# Shaping a nanobody to a TfoX N-terminal domain

The surface this nanobody covers is made largely of strands and loops, with exposed aromatic and methionine side chains, several lysines and a helix along one edge. It belongs to the target, a TfoX N-terminal domain-containing protein.

Target sequence: MPAPLPDYVTHSVELLSPLGAVRILRMFGGFGLYVDDVFMALVANEQLYLKADDTTRGRFEAAGCRPFVYEGGSKTVTMSYWTAPDDALESPALMLPWARLAFEAGLRARAAKTRTKRPPTRGKSSS

Starting nanobody: EVQLVESGGGLVQAGGSLRLSCVASGITLGDRLMAWYRQPPGNERDWVATIVSDITKYADSVKGRFTVSRDNAKNTLYLQMNSLEPEDTATYYCWDERYEIWGQGTLVTVSS

Structure prediction before any mutation:
Amino acid sequence: MPAPLPDYVTHSVELLSPLGAVRILRMFGGFGLYVDDVFMALVANEQLYLKADDTTRGRFEAAGCRPFVYEGGSKTVTMSYWTAPDDALESPALMLPWARLAFEAGLRARAAKTRTKRPPTRGKSSS
Amino acid sequence: EVQLVESGGGLVQAGGSLRLSCVASGITLGDRLMAWYRQPPGNERDWVATIVSDITKYADSVKGRFTVSRDNAKNTLYLQMNSLEPEDTATYYCWDERYEIWGQGTLVTVSS
């Protein structure tokens, strides 16, 4: 039988579950997390990190959150994934505002991969 | 539109070598986090190698045999695969972390 996931991974899945169906991708020494097929979080070093972008990074910084630092030998790279405030780890309800920011960043990244040029037209809301 | 396109797969004898390419369009690779994954027939997708800036990491099963690199002038990510084994048979995918984009894959078949 496959080994069960570590508790910190299953806890991270639980925290994100109000947003939708959580799927796990094994990654470079950790786990990536999708919610409704939107890649929006990772778990590394027993810590949950939430996707951020230029629109949302300031919220994480203002709350004193810390970015994920990828290390290799004597070099490091800071990634655009951030912890949530410590109290958000206590329940899905407290995590939800932060998880929603990460989900929206993931949606923006998905949308960006289909753009080739800035469109001259605007969308319509009529049927 | 952002796209990743893999090439360089094919049939090779055990002990042989292949170099896979992943050409990016719509983005500049630069120092981005990129990775190679592989999906053996009938199995889940497995992590192979990662590069971010000049930091590289490898799965234990390929360490010492595979090398990931990138050429920013050609906007291309490479996977040099040496000392290939039948267990390396898989469809190989490149992946971009920032936009979470997968290529379509290139098939590598290693025969004994």

All structures and outcomes here are computed by a predictive model, not measured. Residues are numbered sequentially along each chain, without an antibody numbering scheme.

The nanobody's CDR2 loop lies along target residues Y70 to V77, while CDR3 reaches the target's Y34, F39, Y81 and K113. CDR1 and framework residues cover the target stretch from L25 to F28.

## The aromatic patch and its neighbors

Trial 1 checks D54S with E100V in silico, and the pair looks like a binding downgrade. In CDR2, serine reduces a salt bridge with the target's K75 to a hydrogen bond. In CDR3, valine still touches the target's Y34 and F39 but cannot hydrogen bond to Y34. Either polar loss could be responsible.

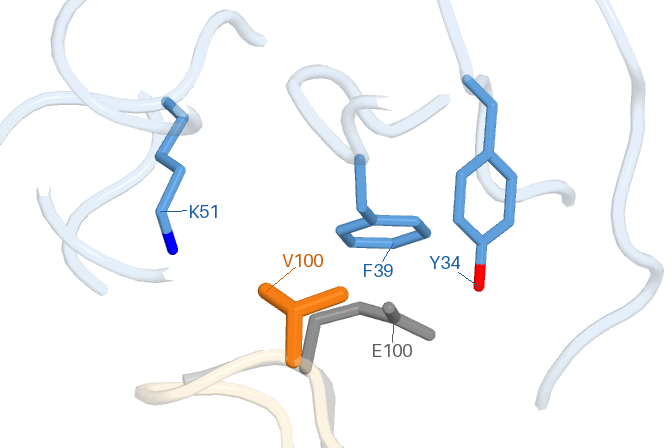
E100V beside target Y34, F39 and K51, with the old side chain gray, the new one orange and target residues blue. These views use one predicted model apiece and draw its polar contacts as dashes; the text counts only contacts that most of the models share.

In trial 2, E97V likely loses heavily on binding against the best design so far, still the starting sequence. This CDR3 glutamate rests against the target's Y81 and hydrogen bonds to it. With valine, the model finds no reliable placement for the nanobody, suggesting that the site needs a polar partner.

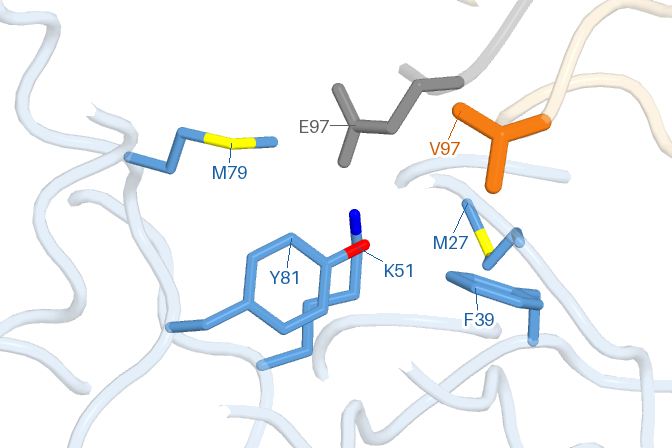
E97V with target F39, K51, M79 and Y81.

Trial 3 builds T50D and W95I into the best design so far, giving a much weaker predicted binder. In CDR2, position 50 trades packing against the target's F28 for a hydrogen bond to its backbone. In CDR3, isoleucine only grazes target L25, whereas tryptophan covered M27 and F39. The nanobody shifts, separating its E97 from target Y81 and its I55 from target E71. Both mutations remove packing, so this trial cannot divide the blame.

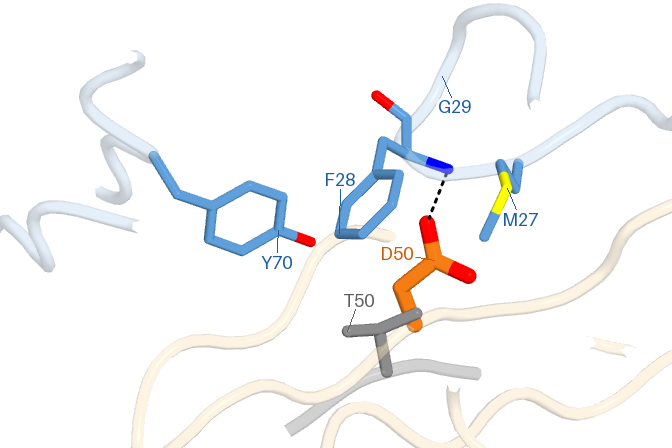
T50D with target M27, F28, G29 and Y70.

The L33F and W95I variant of trial 4 is predicted to bind far less strongly than the best design so far. The original CDR1 leucine sits against the target's F28 and M79, near the M27 and F39 patch under the nanobody's W95. No dependable complex emerges, and the effect of the larger residue at 33 cannot be separated from that of the smaller one at 95.

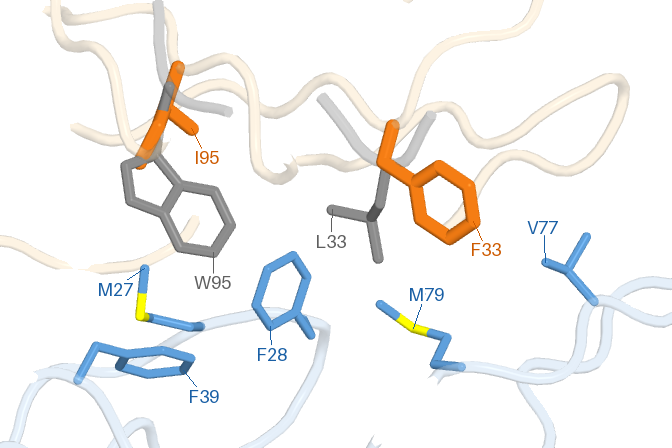
L33F and W95I with target M27, F28, F39 and M79.

Trial 5 tests E100W, which looks like a large downgrade in computed binding. Tryptophan touches the target's F39 but gives up both packing and hydrogen bonding with Y34. The nanobody moves, and its W95 leaves F39. A bulky ring probably fits poorly where a carboxylate met the tyrosine hydroxyl.

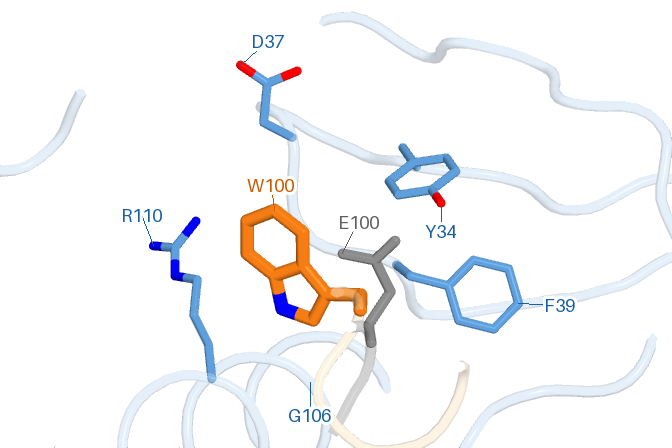
E100W with target Y34, D37 and F39.

Trial 6 pairs E97D with I101L and likely loses on binding to the best design so far. Both CDR3 mutations are conservative: aspartate keeps the hydrogen bond and packing with target Y81, and leucine still lies against target K113. The nanobody's framework Y37 loses its hydrogen bond to the target's R26 backbone, but the local contacts do not explain the decline.

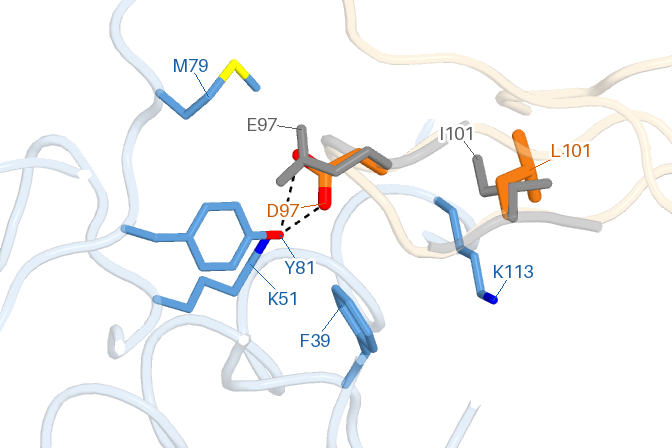
E97D and I101L with target K51, Y81 and K113.

## The CDR2 strand contacts and the rim

Trial 7 introduces K57R, and the variant is predicted to be neither stronger nor weaker than the best design so far. Arginine keeps this CDR2 position's hydrogen bond to the target's E71 backbone, though not its packing on Y70. Either long, basic side chain seems adequate, and the lysine stays.

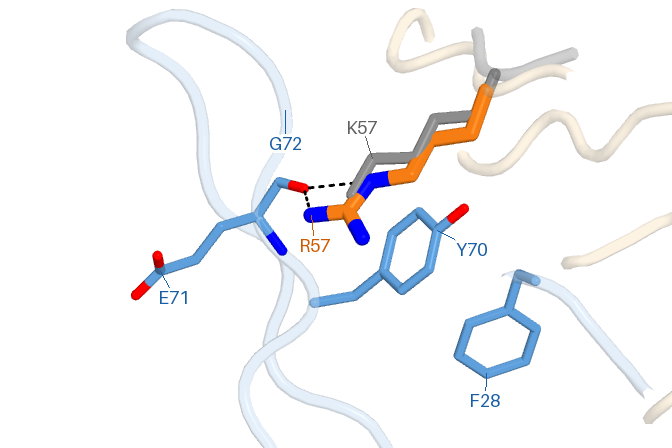
K57R with target Y70, E71 and G72.

In trial 8, the S53R and R98E variant seems, by the model's estimate, to bind more strongly than the best design so far. The CDR2 serine only brushed target V77, whereas arginine packs against it and hydrogen bonds to the T76 backbone. In CDR3, R98 made glancing contact with target K51 and A109, while E98 forms a backbone hydrogen bond with K51. Removing a positive charge near that lysine may also help. Neither mutation is tested alone, and both are carried forward in the new best design.

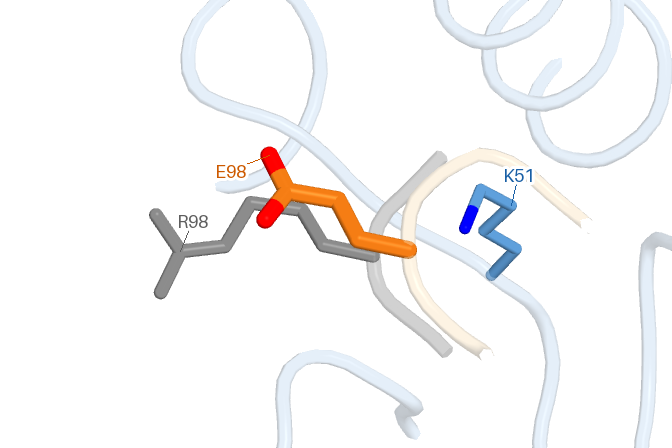
R98E beside target K51.

Trial 9 checks R53D with I55L, and the modelled result is a steep downgrade. Aspartate abandons the target's T76 and V77 for a salt bridge with K124, near the end of the target chain. Leucine keeps Y70, E71 and G72 but misses K75 and T76, which isoleucine also touched. Together they seem to loosen CDR2's hold on this strand.

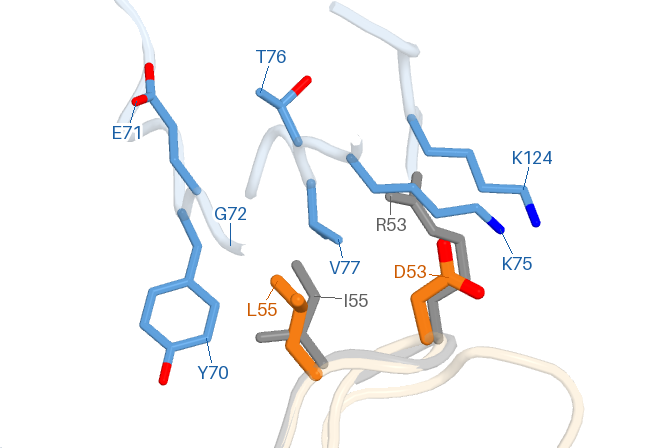
R53D and I55L with target Y70 to G72, K75 to V77, and K124.

In trial 10, G26K likely ties with the best design so far on binding. The CDR1 glycine has no lasting target contact, and lysine merely skims target T116. The nanobody's E98 loses its bond to target K51 and its Y99 leaves target A109, without evident cost. Position 26 appears peripheral, and glycine is retained.

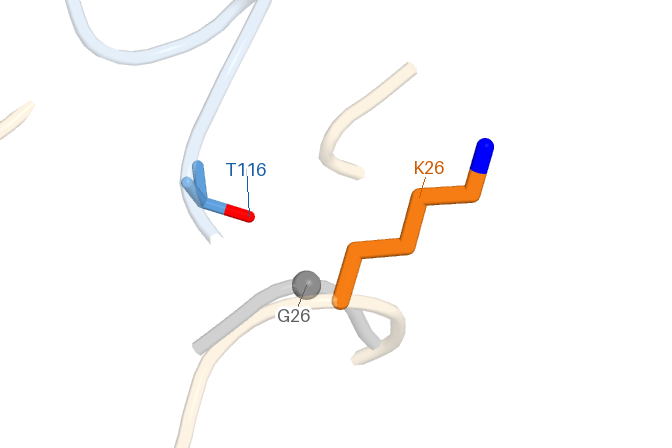
G26K beside target T116.

Trial 11 adds I55Y and Y99Q to the best design so far, producing a far weaker predicted binder. The isoleucine nestled among target residues Y70 to T76, and the CDR3 tyrosine lay across the target helix at A109, A112 and K113. The variant cannot be positioned with confidence. Crowding at 55, loss of the ring at 99, or both could account for this.

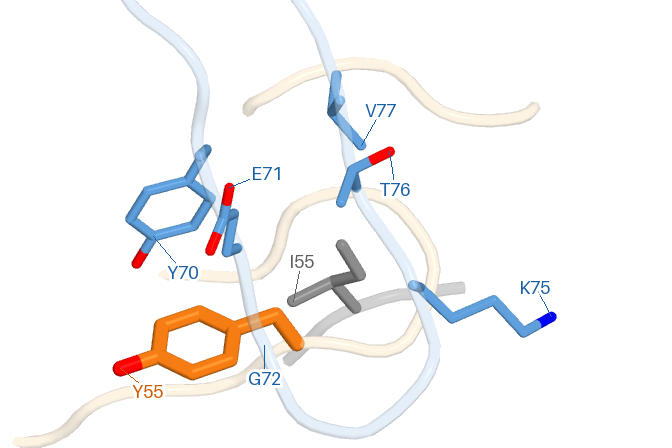
I55Y with target Y70 to G72 and K75 to V77.

Trial 12's variant, R53L with Y99E, is expected to bind much less strongly than the best design so far. Leucine cannot supply arginine's side-chain hydrogen bond to target T76, and glutamate lacks the flat face that tyrosine lays on the helix. Again the model settles on no trustworthy arrangement, leaving the individual effects unresolved.

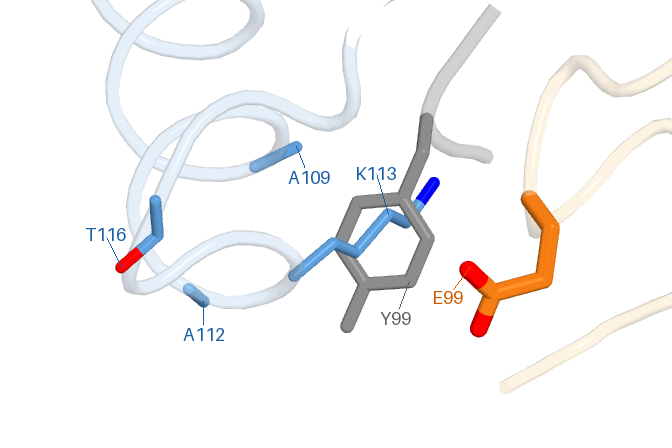
Y99E with target A109, A112, K113 and T116.

Trial 13 combines G26L and I55W, a major downgrade in silico. Leucine at 26 hardly reaches target T116. Tryptophan at 55 keeps target Y70 and G72 but loses E71, K75 and T76. The nanobody's K57 also lets go of target Y70 and E71, although its L33 now meets Y70. The contacts point toward a poor fit at 55, without isolating it.

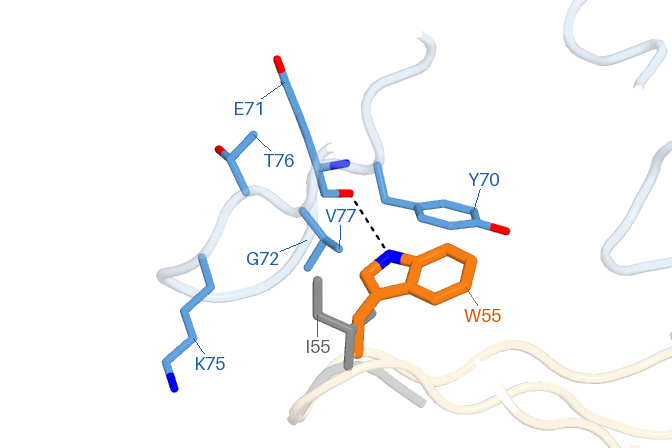
I55W with target Y70 to G72 and K75 to V77.

## The lysine contacts and the center of the interface

In trial 14, D54Y with I101F likely loses by a wide margin against the best design so far. Tyrosine packs on target K75 and V77 and hydrogen bonds to the T76 backbone, but forfeits the K75 salt bridge. Phenylalanine loses hold of target K113, as does the nanobody's framework V2, while its R32 comes near that like charge. New contacts, including a hydrogen bond from binder W95 to target Y34, apparently do not compensate.

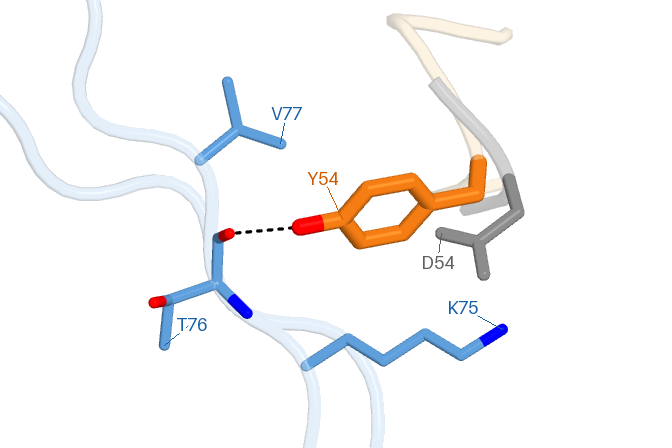
D54Y with target K75, T76 and V77.

Trial 15 makes T50Y and I101D, and the result is the weaker binder in the prediction. Tyrosine packs against target M27 and F28, where threonine had only light contact with F28 and Y70. Aspartate makes no stable contact with target K113, despite its opposite charge. The nanobody's D46 gains a salt bridge to target R26, but E97 and E98 lose their bonds to target K51, and E97 stops packing on Y81. The disturbance around CDR3 may outweigh the added packing.

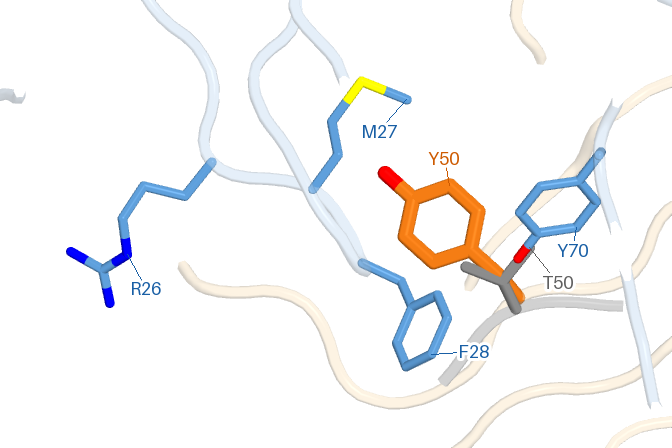
T50Y with target R26, M27, F28 and Y70.

In trial 16, W95I alone is predicted to bind far less strongly than the best design so far. Without the broad indole ring over target M27 and F39, no convincing complex forms. Hydrophobicity alone seems insufficient here. This mutation could therefore explain trials 3 and 4, leaving T50D and L33F unjudged.

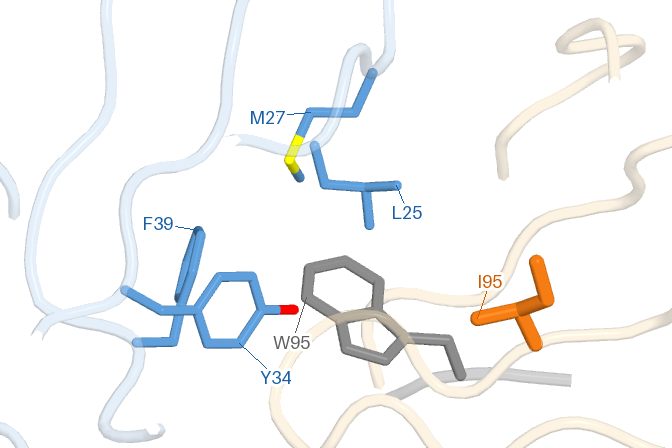
W95I with target L25, M27, Y34 and F39.

Trial 17 checks E100D, which looks like a large upgrade in predicted binding and is kept. Aspartate preserves the hydrogen bond to target Y34 and the packing on Y34 and F39, and adds a backbone hydrogen bond to K113. The nanobody's E97 loses its salt bridge with target K51. The shorter acid probably seats CDR3 closer to the helix while keeping the polar contact that valine and tryptophan lost.

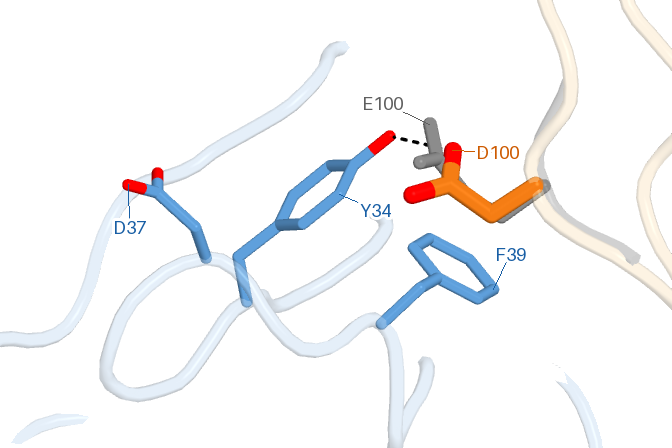
E100D with target Y34, D37 and F39.

## The resulting interface

The best design overall carries S53R, R98E and E100D. It has a confidently modelled interface and is predicted to bind far better than the start.

Final nanobody: EVQLVESGGGLVQAGGSLRLSCVASGITLGDRLMAWYRQPPGNERDWVATIVRDITKYADSVKGRFTVSRDNAKNTLYLQMNSLEPEDTATYYCWDEEYDIWGQGTLVTVSS

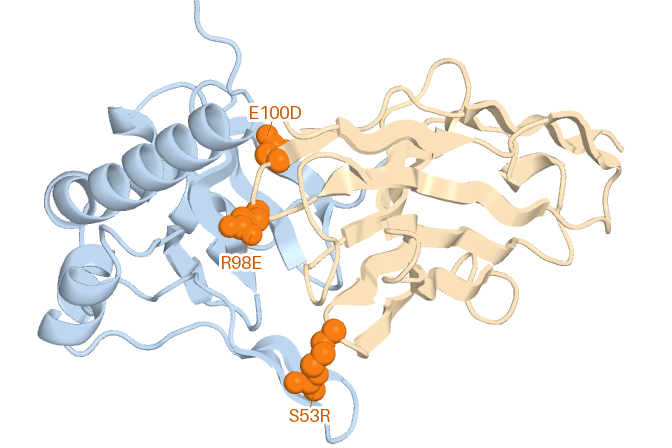
The final complex, with the target pale blue, the nanobody pale orange and the side chains that differ from the start as orange spheres.

The predictions favor a large aromatic residue at binder position 95 over the target's M27 and F39, flanked by acids that hydrogen bond to target tyrosines: glutamate at 97 for Y81 and the shorter aspartate at 100 for Y34. Single mutations support these choices most directly.

Paired mutations suggest, less certainly, keeping the binder's R53 against target T76 and V77, D54 opposite K75, and the compact, branched I55 beside Y70. They also favor binder E98 near target K51, with Y99 and I101 against the helix at K113. Binder position 57 accepts lysine or arginine, and 26 offers little in the variants tried. The predictions argue against shrinking W95, placing hydrophobic residues at 97 or 100, and, more tentatively, putting bulky rings at 55.